# Reading an antibody interface on a DUF3562 protein

The target is a DUF3562 domain-containing protein from Mycobacteriaceae, and the binder is an antibody Fv.

Target sequence: MNDSTTGRGVGATERRLIEQLVDRLVDRFPGLDPVTVRWVVGEIHARYDGRPVREYIPLFVERHAFAELERLSATAETRAATA

Starting design: VH: QVHLVQSGSELKKPGASVKVSCKASGYTSTDYVIKWVRQAPGQGLEWMGWIYVKNGKPAYAQGFTGRFVFSLDTSVDTAFLEISSLKTEDTGIYYCATDDSENLYSGYFLPAEMGVWGRGTLVTVSS VL: QSVLTQPPSASGTPGQSVNISCSGSSSNIGRYPVYWYQQLPGTAPKLLIYRNNKRPSGVPDRFSGSKSDTSASLAISGLRSEDEADYYCATAASDLSHVLFGGGTKLTVL

Predicted starting complex, target first:
């Protein structure tokens, strides 16, 4: 099926892949609020705004988001352990 | 396309409760957040927190973890803010806001991006 | 709750330019996009600038935004009387748990 892309925005296929990524990361990081996970993914995804070649953007977003969520998860665990 | 419609102004006495509504229209999924912002008379914007429509789970800023409750009725796409044991300092305008998942690049799901705002609900608490 | 720092007021004459500053830290403004909201008297806030320097449809190009590692600036050129409003900056807190607002700047056009 053709993926419709505006000229400046995120196409439907890319949006769906990012939404699926968020769902997977929420499951992977159950100690983090799902909204926080959604916002980490969004922050990283927005760095690619305006890029002309977008095929691999969901993969790059996943890699960077995973690293950031590991950092936030470790901080939350340290905070809970010292409380 | 996405619209937030808030309930009308409220006049209350100290000790009463109030429930402000925020009806969302134009969304095709529940994967969005309703954000709440307060503005006391003559004051700036103050972050209160949010509620995630998909799971109904609220999060509150410090200072709003007691008498303030965010809730949902997803059957009518409406978020609510309830304030109990009202105090005169609760007087202000209460806004709901959300990111625009359709057109203002809200597909990036950014925390401080509030492309759509309700008109606000004035709550006046006076004896 | 952490607050971004803005001057409480700013002023200019029609046709001039004004800058409104927003001071934060490398952990918030330095990491996350900055947003500007315009609040005309008696109305809800409106998104004026998003992701540091982008304008929503309908916002004139005389409004522009910029940032450094610890601060952001809203520039308004060709001031008009209709620009008289309160202006708020916003960004995410460092842990992405909440949103930070500036205290607001009342712009007067003389």
């Amino acid at each position: 099926m053709n993926d419709s892309t505006t000229g400046r925005g995120v196409g439907a296929t890319e949006r769906r892949l990012i939404e699926q990524l968020v769902d997977r990361l929420v499951d992977r990081f159950p100690g983090l609020d799902p909204v926080t996970v959604r916002w980490v993914v969004g922050e990283i995804h927005a760095r690619y705004d305006g890029r002309p070649v977008r095929e691999y953007i969901p993969l790059f977003v996943e890699r960077h988001a995973f690293a950031e969520l590991e950092r936030l998860s470790a901080t939350a665990e340290t905070r809970a352990a010292t409380a | 396309q996405v619209h937030l419609v808030q309930s009308g102004s409220e006049l209350k006495k100290p000790g009463a409760s109030v429930k402000v509504s925020c009806k969302a229209s134009g969304y095709t999924s529940t994967d969005y957040v309703i954000k709440w912002v307060r503005q006391a008379p003559g004051q700036g914007l103050e972050w209160m927190g949010w509620i995630y429509v998909k799971n109904g789970k609220p999060a509150y800023a410090q200072g709003f973890t007691g008498r303030f409750v965010f809730s949902l009725d997803t059957s009518v796409d409406t978020a609510f803010l309830e304030i109990s044991s009202l105090k005169t300092e609760d007087t202000g305008i209460y806004y709901c806001a959300t990111d625009d998942s359709e057109n203002l690049y809200s597909g990036y799901f950014l925390p401080a991006e509030m492309g759509v705002w309700g008109r606000g609900t004035l709550v006046t608490v006076s004896s | 709750q952490s607050v971004l720092t803005q001057p409480p007021s700013a002023s200019g004459t029609p046709g001039q330019s004004v800058n409104i500053s927003c001071s934060g830290s490398s952990s918030n403004i330095g990491r996350y996009p900055v947003y500007w909201y315009q609040q005309l008297p008696g109305t809800a806030p409106k998104l004026l600038i998003y992701r540091n320097n982008k304008r929503p449809s309908g916002v004139p190009d005389r409004f522009s935004g910029s940032k450094s590692d610890t601060s952001a600036s809203l520039a308004i050129s060709g001031l008009r009387s209709e620009d008289e409003a309160d202006y708020y900056c916003a960004t995410a807190a460092s842990d992405l748990s909440h949103v930070l607002f500036g205290g607001g700047t009342k712009l007067t056009v003389l």

Binder residues carry H: or L: for the heavy or light chain, and target residues have no prefix. Numbering runs sequentially along each chain.

The site is mostly helical. It combines a hydrophobic patch (V35, W39, V40) with charged residues, including R38, E43, D49, E68 and R71.

All structures and outcomes here are computed predictions, not laboratory measurements. Each mutant is made from and compared with the reference, the best design so far.

## 1. H:W50→L, L:Y32→V, L:R51→E

In the starting design, H:W50 rests against D33, V35 and W39, L:Y32 touches E43, and L:R51 forms a salt bridge with D49. The mutant is predicted to bind far more weakly, and no reliable pose emerges. Lost aromatic surface and repulsion from D49 could both contribute.

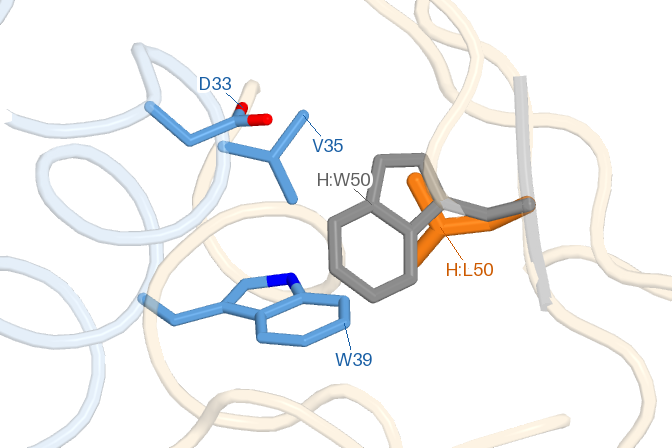
H:W50→L is overlaid on the reference pose near D33, V35 and W39, with the old side chain gray, the new one orange and target residues blue. These views use one predicted model apiece and draw its polar contacts as dashes; the text counts only contacts that most of the models share.

## 2. L:R51→K, L:S94→N, L:D95→G

L:R51 pairs with D49, L:S94 grazes R71, and L:D95 brushes T36 and L72. Predicted binding is weaker. The asparagine still grazes R71, but neither lysine nor glycine holds a contact. Positive charge alone may not replace arginine's reach and hydrogen-bonding geometry.

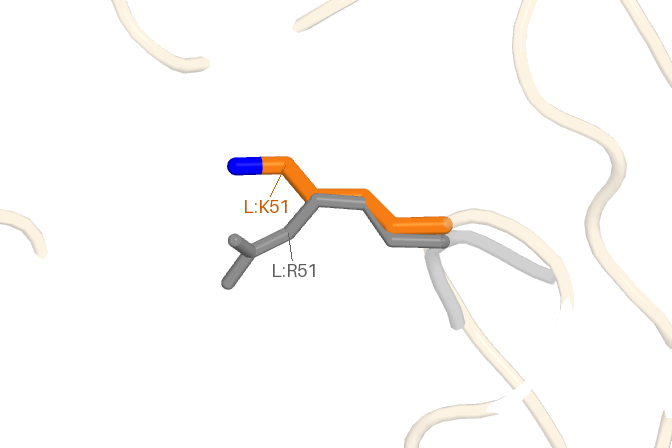
L:R51→K is shown with the old binder overlaid on the new pose and no target residue near enough to draw.

## 3. H:F109→V, L:R51→E, L:L96→M

H:F109 lies against R38, L:R51 pairs with D49, and L:L96 covers W39 and V40. This combination is predicted to bind more weakly. In a shifted pose, valine meets W39 and methionine extends to E43. The glutamate bridges to R8 but sits near D49, where repulsion may offset that gain.

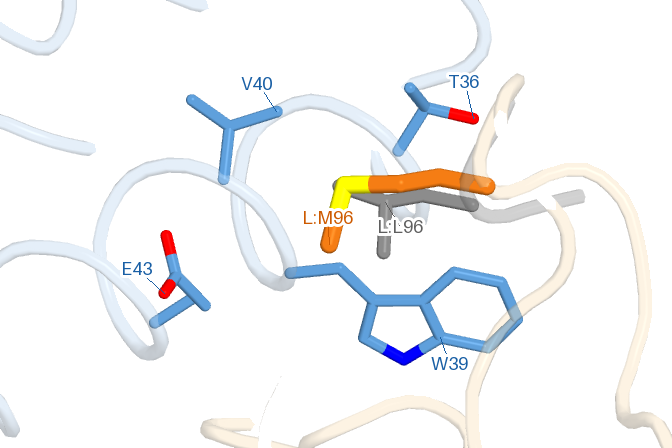
L:L96→M is shown with T36, W39, V40 and E43.

## 4. L:R51→S

Only the salt-bridge partner of D49 changes. The mutant is expected to bind more weakly. Serine hydrogen-bonds to D49, the pose moves, and H:Y108 gains contacts with R38, G42 and H45. A short, neutral donor appears to be a poor substitute for the charged pair.

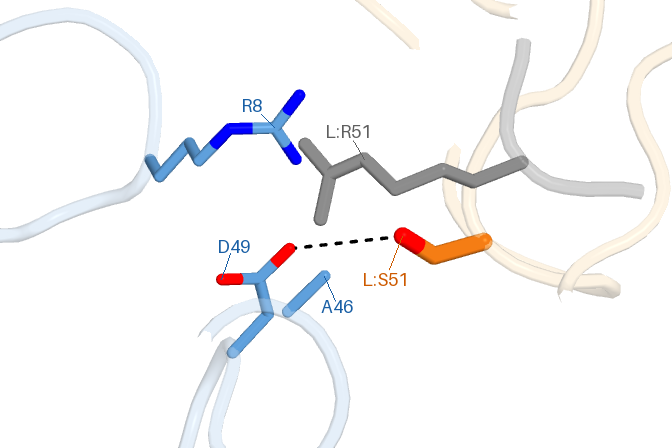
L:R51→S is shown with R8, A46 and D49.

## 5. H:Y52→D, H:Y108→F, L:D95→V

H:Y52 rests on V35, while H:Y108 skims D49 and L:D95 skims T36 and L72. Modelled binding weakens. The binder shifts, with aspartate bridging to R38, phenylalanine meeting I18, G42 and H45, and valine grazing W39. V35 loses its contacts with H:Y52 and H:V33, which may outweigh the new salt bridge.

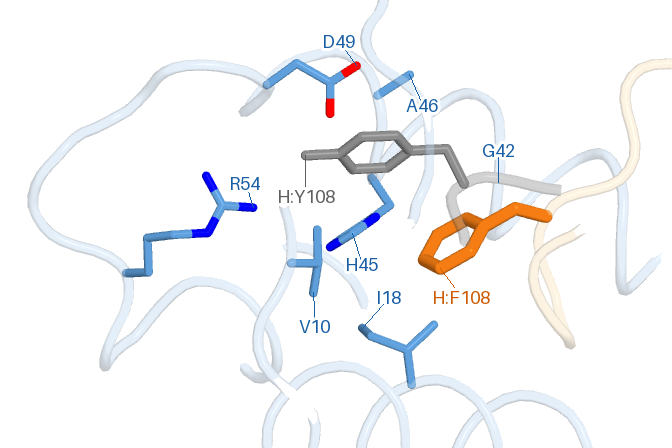
H:Y108→F is shown among target residues including I18, G42, H45 and D49.

## 6. H:Y105→R, H:G107→L, H:P111→D

Within CDR-H3, H:Y105 brushes R8, H:G107 has no stable partner, and H:P111 sits against W39 and E43. The prediction is weaker binding, with no dependable pose. One plausible cause is that aspartate removes proline's rigidity and brings negative charge toward E43.

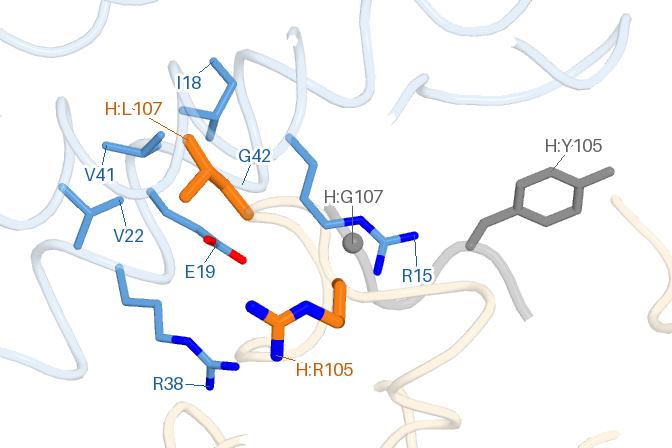
H:Y105→R and H:G107→L are overlaid on the reference pose near R15, I18, E19 and R38.

## 7. H:G107→R

This CDR-H3 glycine makes no lasting target contact. Predicted binding is essentially unchanged, so the reference stays. The new residue forms a backbone hydrogen bond with R38, and H:Y108 meets G42. Added contacts evidently need not add up to a better interface.

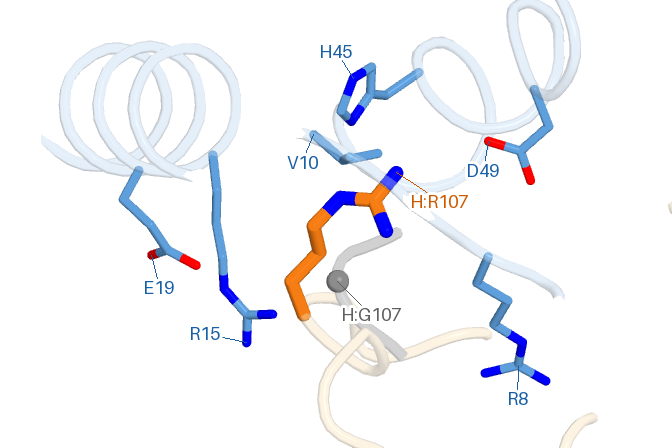
H:G107→R is shown with R8, V10, R15, E19, H45 and D49.

## 8. H:Y105→K, H:Y108→F, L:R31→E

H:Y105 and H:Y108 lightly touch R8 and D49, respectively, while L:R31 bridges to E68 beside the like-charged R71. The mutant is predicted to bind more weakly. The pose shifts, phenylalanine meets R15, I18 and H45, and neither new charge finds a partner. Losing the E68 bridge may cost more than relieving repulsion from R71 returns.

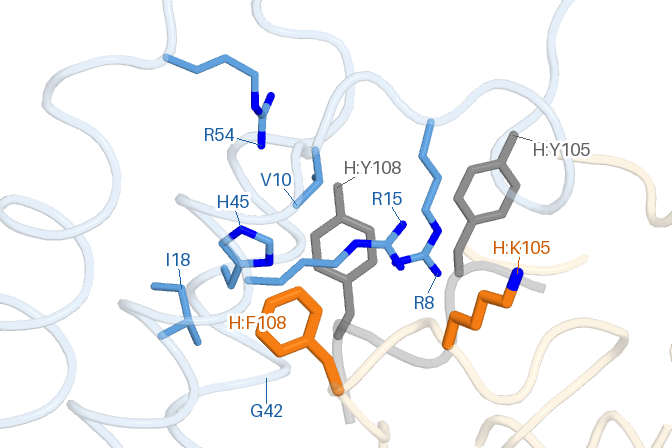
H:Y108→F and H:Y105→K are shown near R8, R15, I18 and H45.

## 9. H:A112→S

H:A112, in CDR-H3, has no persistent contact. The mutant is predicted to bind more tightly and becomes the reference. Serine only grazes W39, but H:E113 now bridges to R8, L:R51 meets A46 and L:A92 meets W39, while L:Y32 leaves E43. The benefit is probably indirect, perhaps through how the loop settles.

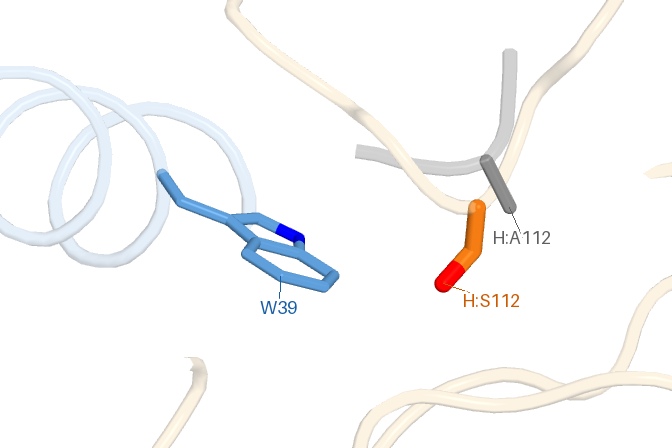
H:A112→S is shown beside W39.

## 10. H:E102→R, H:F109→Y, L:P33→H

H:E102 skims G7 and R8, H:F109 rests on V35 and R38, and L:P33 touches E43. Predicted binding tightens, and all three changes are carried forward.

Arginine has no steady partner, and tyrosine stays on R38. Histidine hydrogen-bonds to E43, including through backbone, and lies against E43, A46 and R47. Its neighbours L:R31 and L:Y32 engage R47 and E43, respectively, although the contacts gained in mutant 9 disappear. This CDR-L1 network is a likely contributor, but no mutant isolates it.

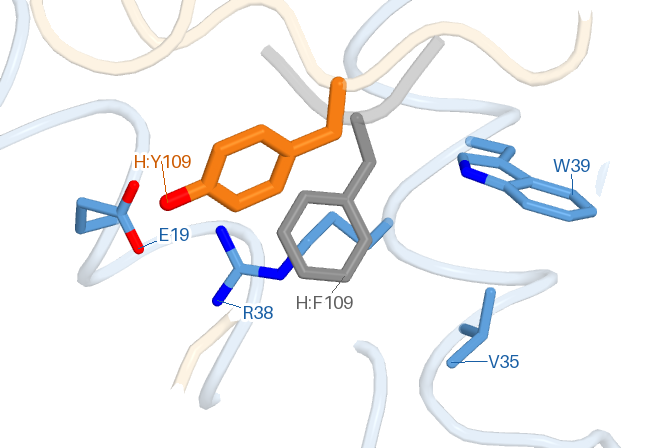
H:F109→Y is shown with E19, V35, R38 and W39.

## 11. H:L110→I, L:Y50→L, L:L96→V

H:L110 contacts G42 and E43, framework residue L:Y50 has no stable contact, and L:L96 now rests on V40. This mutant is expected to bind more tightly and takes over as the reference. Isoleucine keeps E43, the framework leucine remains unengaged, and valine fits against W39, V40 and L72. Its compact branched shape may suit that hydrophobic patch, though the other changes could share the credit.

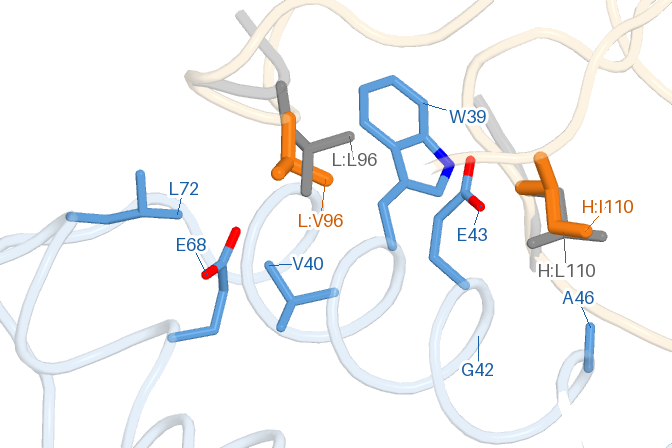
L:L96→V and H:L110→I are shown near W39, V40, E43 and L72.

## 12. H:S106→D, H:P111→L, L:V96→A

H:S106 lacks a steady partner, H:P111 contacts W39 and E43, and L:V96 covers W39, V40 and L72. Computed binding is far weaker. Aspartate bridges to R15 and leucine meets V35 and W39, while alanine trades the hydrophobic patch for a backbone hydrogen bond with T36. H:W50 also loses W39, and H:Y108 loses A46 and D49. Disrupted central packing probably outweighs the polar gains.

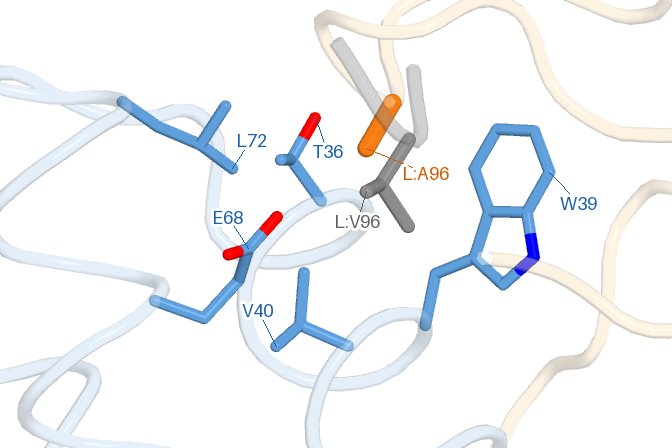
L:V96→A is shown with T36, W39, V40, E68 and L72.

## 13. H:Y105→D

H:Y105 has no stable contact in the current reference. Predicted binding stays about level, and the change is not kept. Aspartate is likewise unengaged, which may explain the tolerance. The bridge from L:R31 to E68 disappears, suggesting that it is not essential in this design.

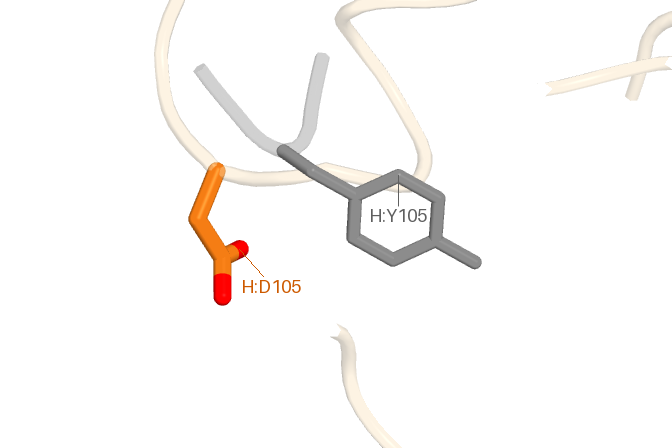
H:Y105→D is shown with the old binder overlaid on the new pose and no target residue within drawing range.

## 14. H:Y108→V, L:Y32→W, L:V96→R

H:Y108 now lies against V10, H45, A46 and D49, hydrogen-bonding to the last. L:Y32 touches E43 and hydrogen-bonds to E68, and L:V96 occupies the hydrophobic patch. The mutant is predicted to bind far more weakly.

In the shifted pose, the new valine makes only glancing contacts, tryptophan touches E43 and E68 without the hydrogen bond, and arginine holds nothing. Losing both tyrosine hydroxyls and bringing charge to a nonpolar surface are plausible causes.

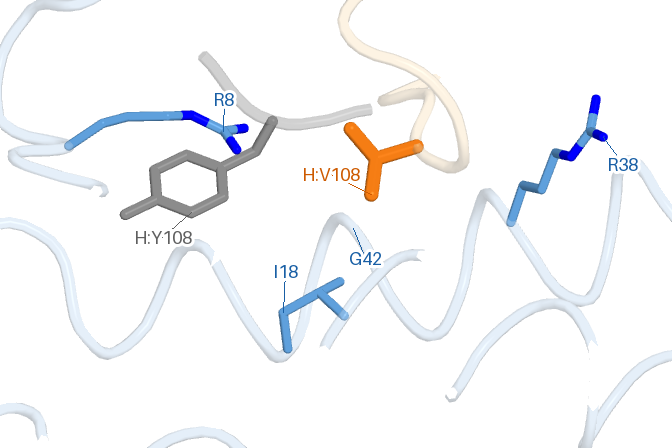
H:Y108→V is shown near R8, I18, R38 and G42, with the old binder overlaid on the new pose.

## 15. H:S106→E, L:Y32→R, L:H33→Q

H:S106 is unengaged, L:Y32 contacts E43 and E68, and L:H33 holds E43, A46 and R47. Weaker binding is predicted. Glutamate brushes V10 and R15, and arginine bridges to E43 and E68 but approaches R71. Glutamine merely grazes histidine's former partners, a loss the new bridges may be unable to repay.

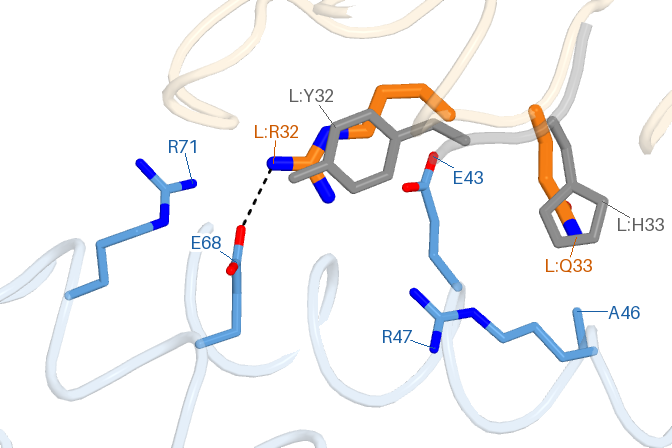
L:Y32→R and L:H33→Q are shown with E43, A46, R47, E68 and R71.

## 16. L:R51→L

L:R51 still pairs with D49. With this change alone, the design is predicted to bind far more weakly and has no reliable pose. Leucine offers neither charge nor a side-chain hydrogen bond, supporting the inference that D49 is best served by arginine.

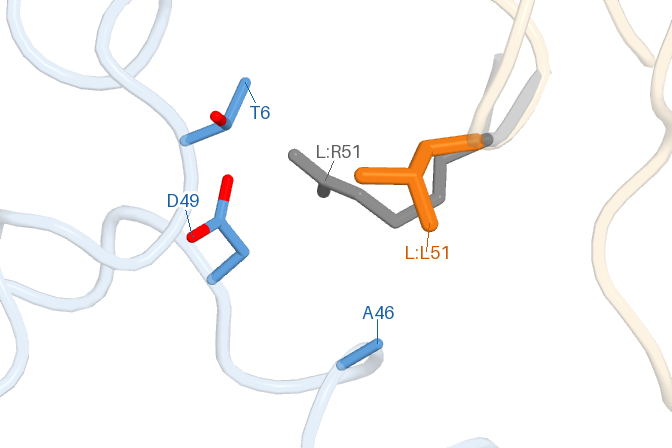
L:R51→L is overlaid on the reference pose near T6, A46 and D49.

## The resulting design

Mutant 11 is the best overall, predicted to bind far more tightly than the start through a confidently modelled interface. It carries H:E102→R, H:F109→Y, H:L110→I, H:A112→S, L:P33→H, L:Y50→L and L:L96→V.

Final design: VH: QVHLVQSGSELKKPGASVKVSCKASGYTSTDYVIKWVRQAPGQGLEWMGWIYVKNGKPAYAQGFTGRFVFSLDTSVDTAFLEISSLKTEDTGIYYCATDDSRNLYSGYYIPSEMGVWGRGTLVTVSS VL: QSVLTQPPSASGTPGQSVNISCSGSSSNIGRYHVYWYQQLPGTAPKLLILRNNKRPSGVPDRFSGSKSDTSASLAISGLRSEDEADYYCATAASDVSHVLFGGGTKLTVL

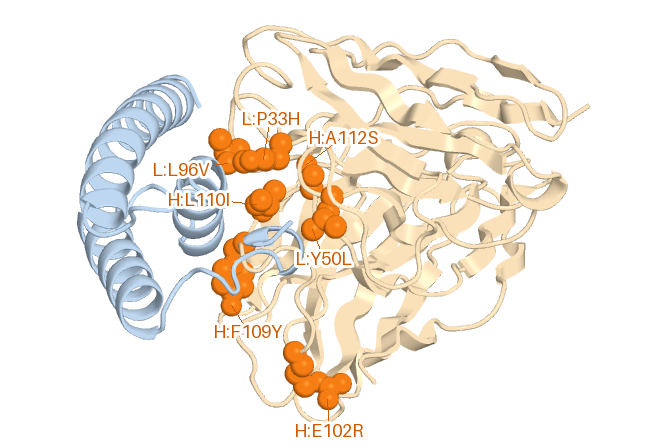
The final complex is shown with the target pale blue, the binder pale orange and side chains that differ from the start as orange spheres.

## What this target wants

The predictions most clearly favor L:R51 opposite D49 and serine over alanine at H:112, both supported by single changes.

Evidence elsewhere comes from contacts and combined changes. It favors aromatic H:W50 and H:Y52 over V35, rigid H:P111 against W39, and compact, hydrophobic L:V96 against W39, V40 and L72. Around this core, rings that can hydrogen-bond suit the acidic residues: H:Y108 at D49, L:H33 at E43 and L:Y32 at E68.

The predictions argue against replacing L:R51, shrinking the contacting aromatics, or putting charge at H:111 or L:96. H:105 and H:107 each tolerate a charged replacement without benefit, and new salt bridges are a poor trade when established packing is lost.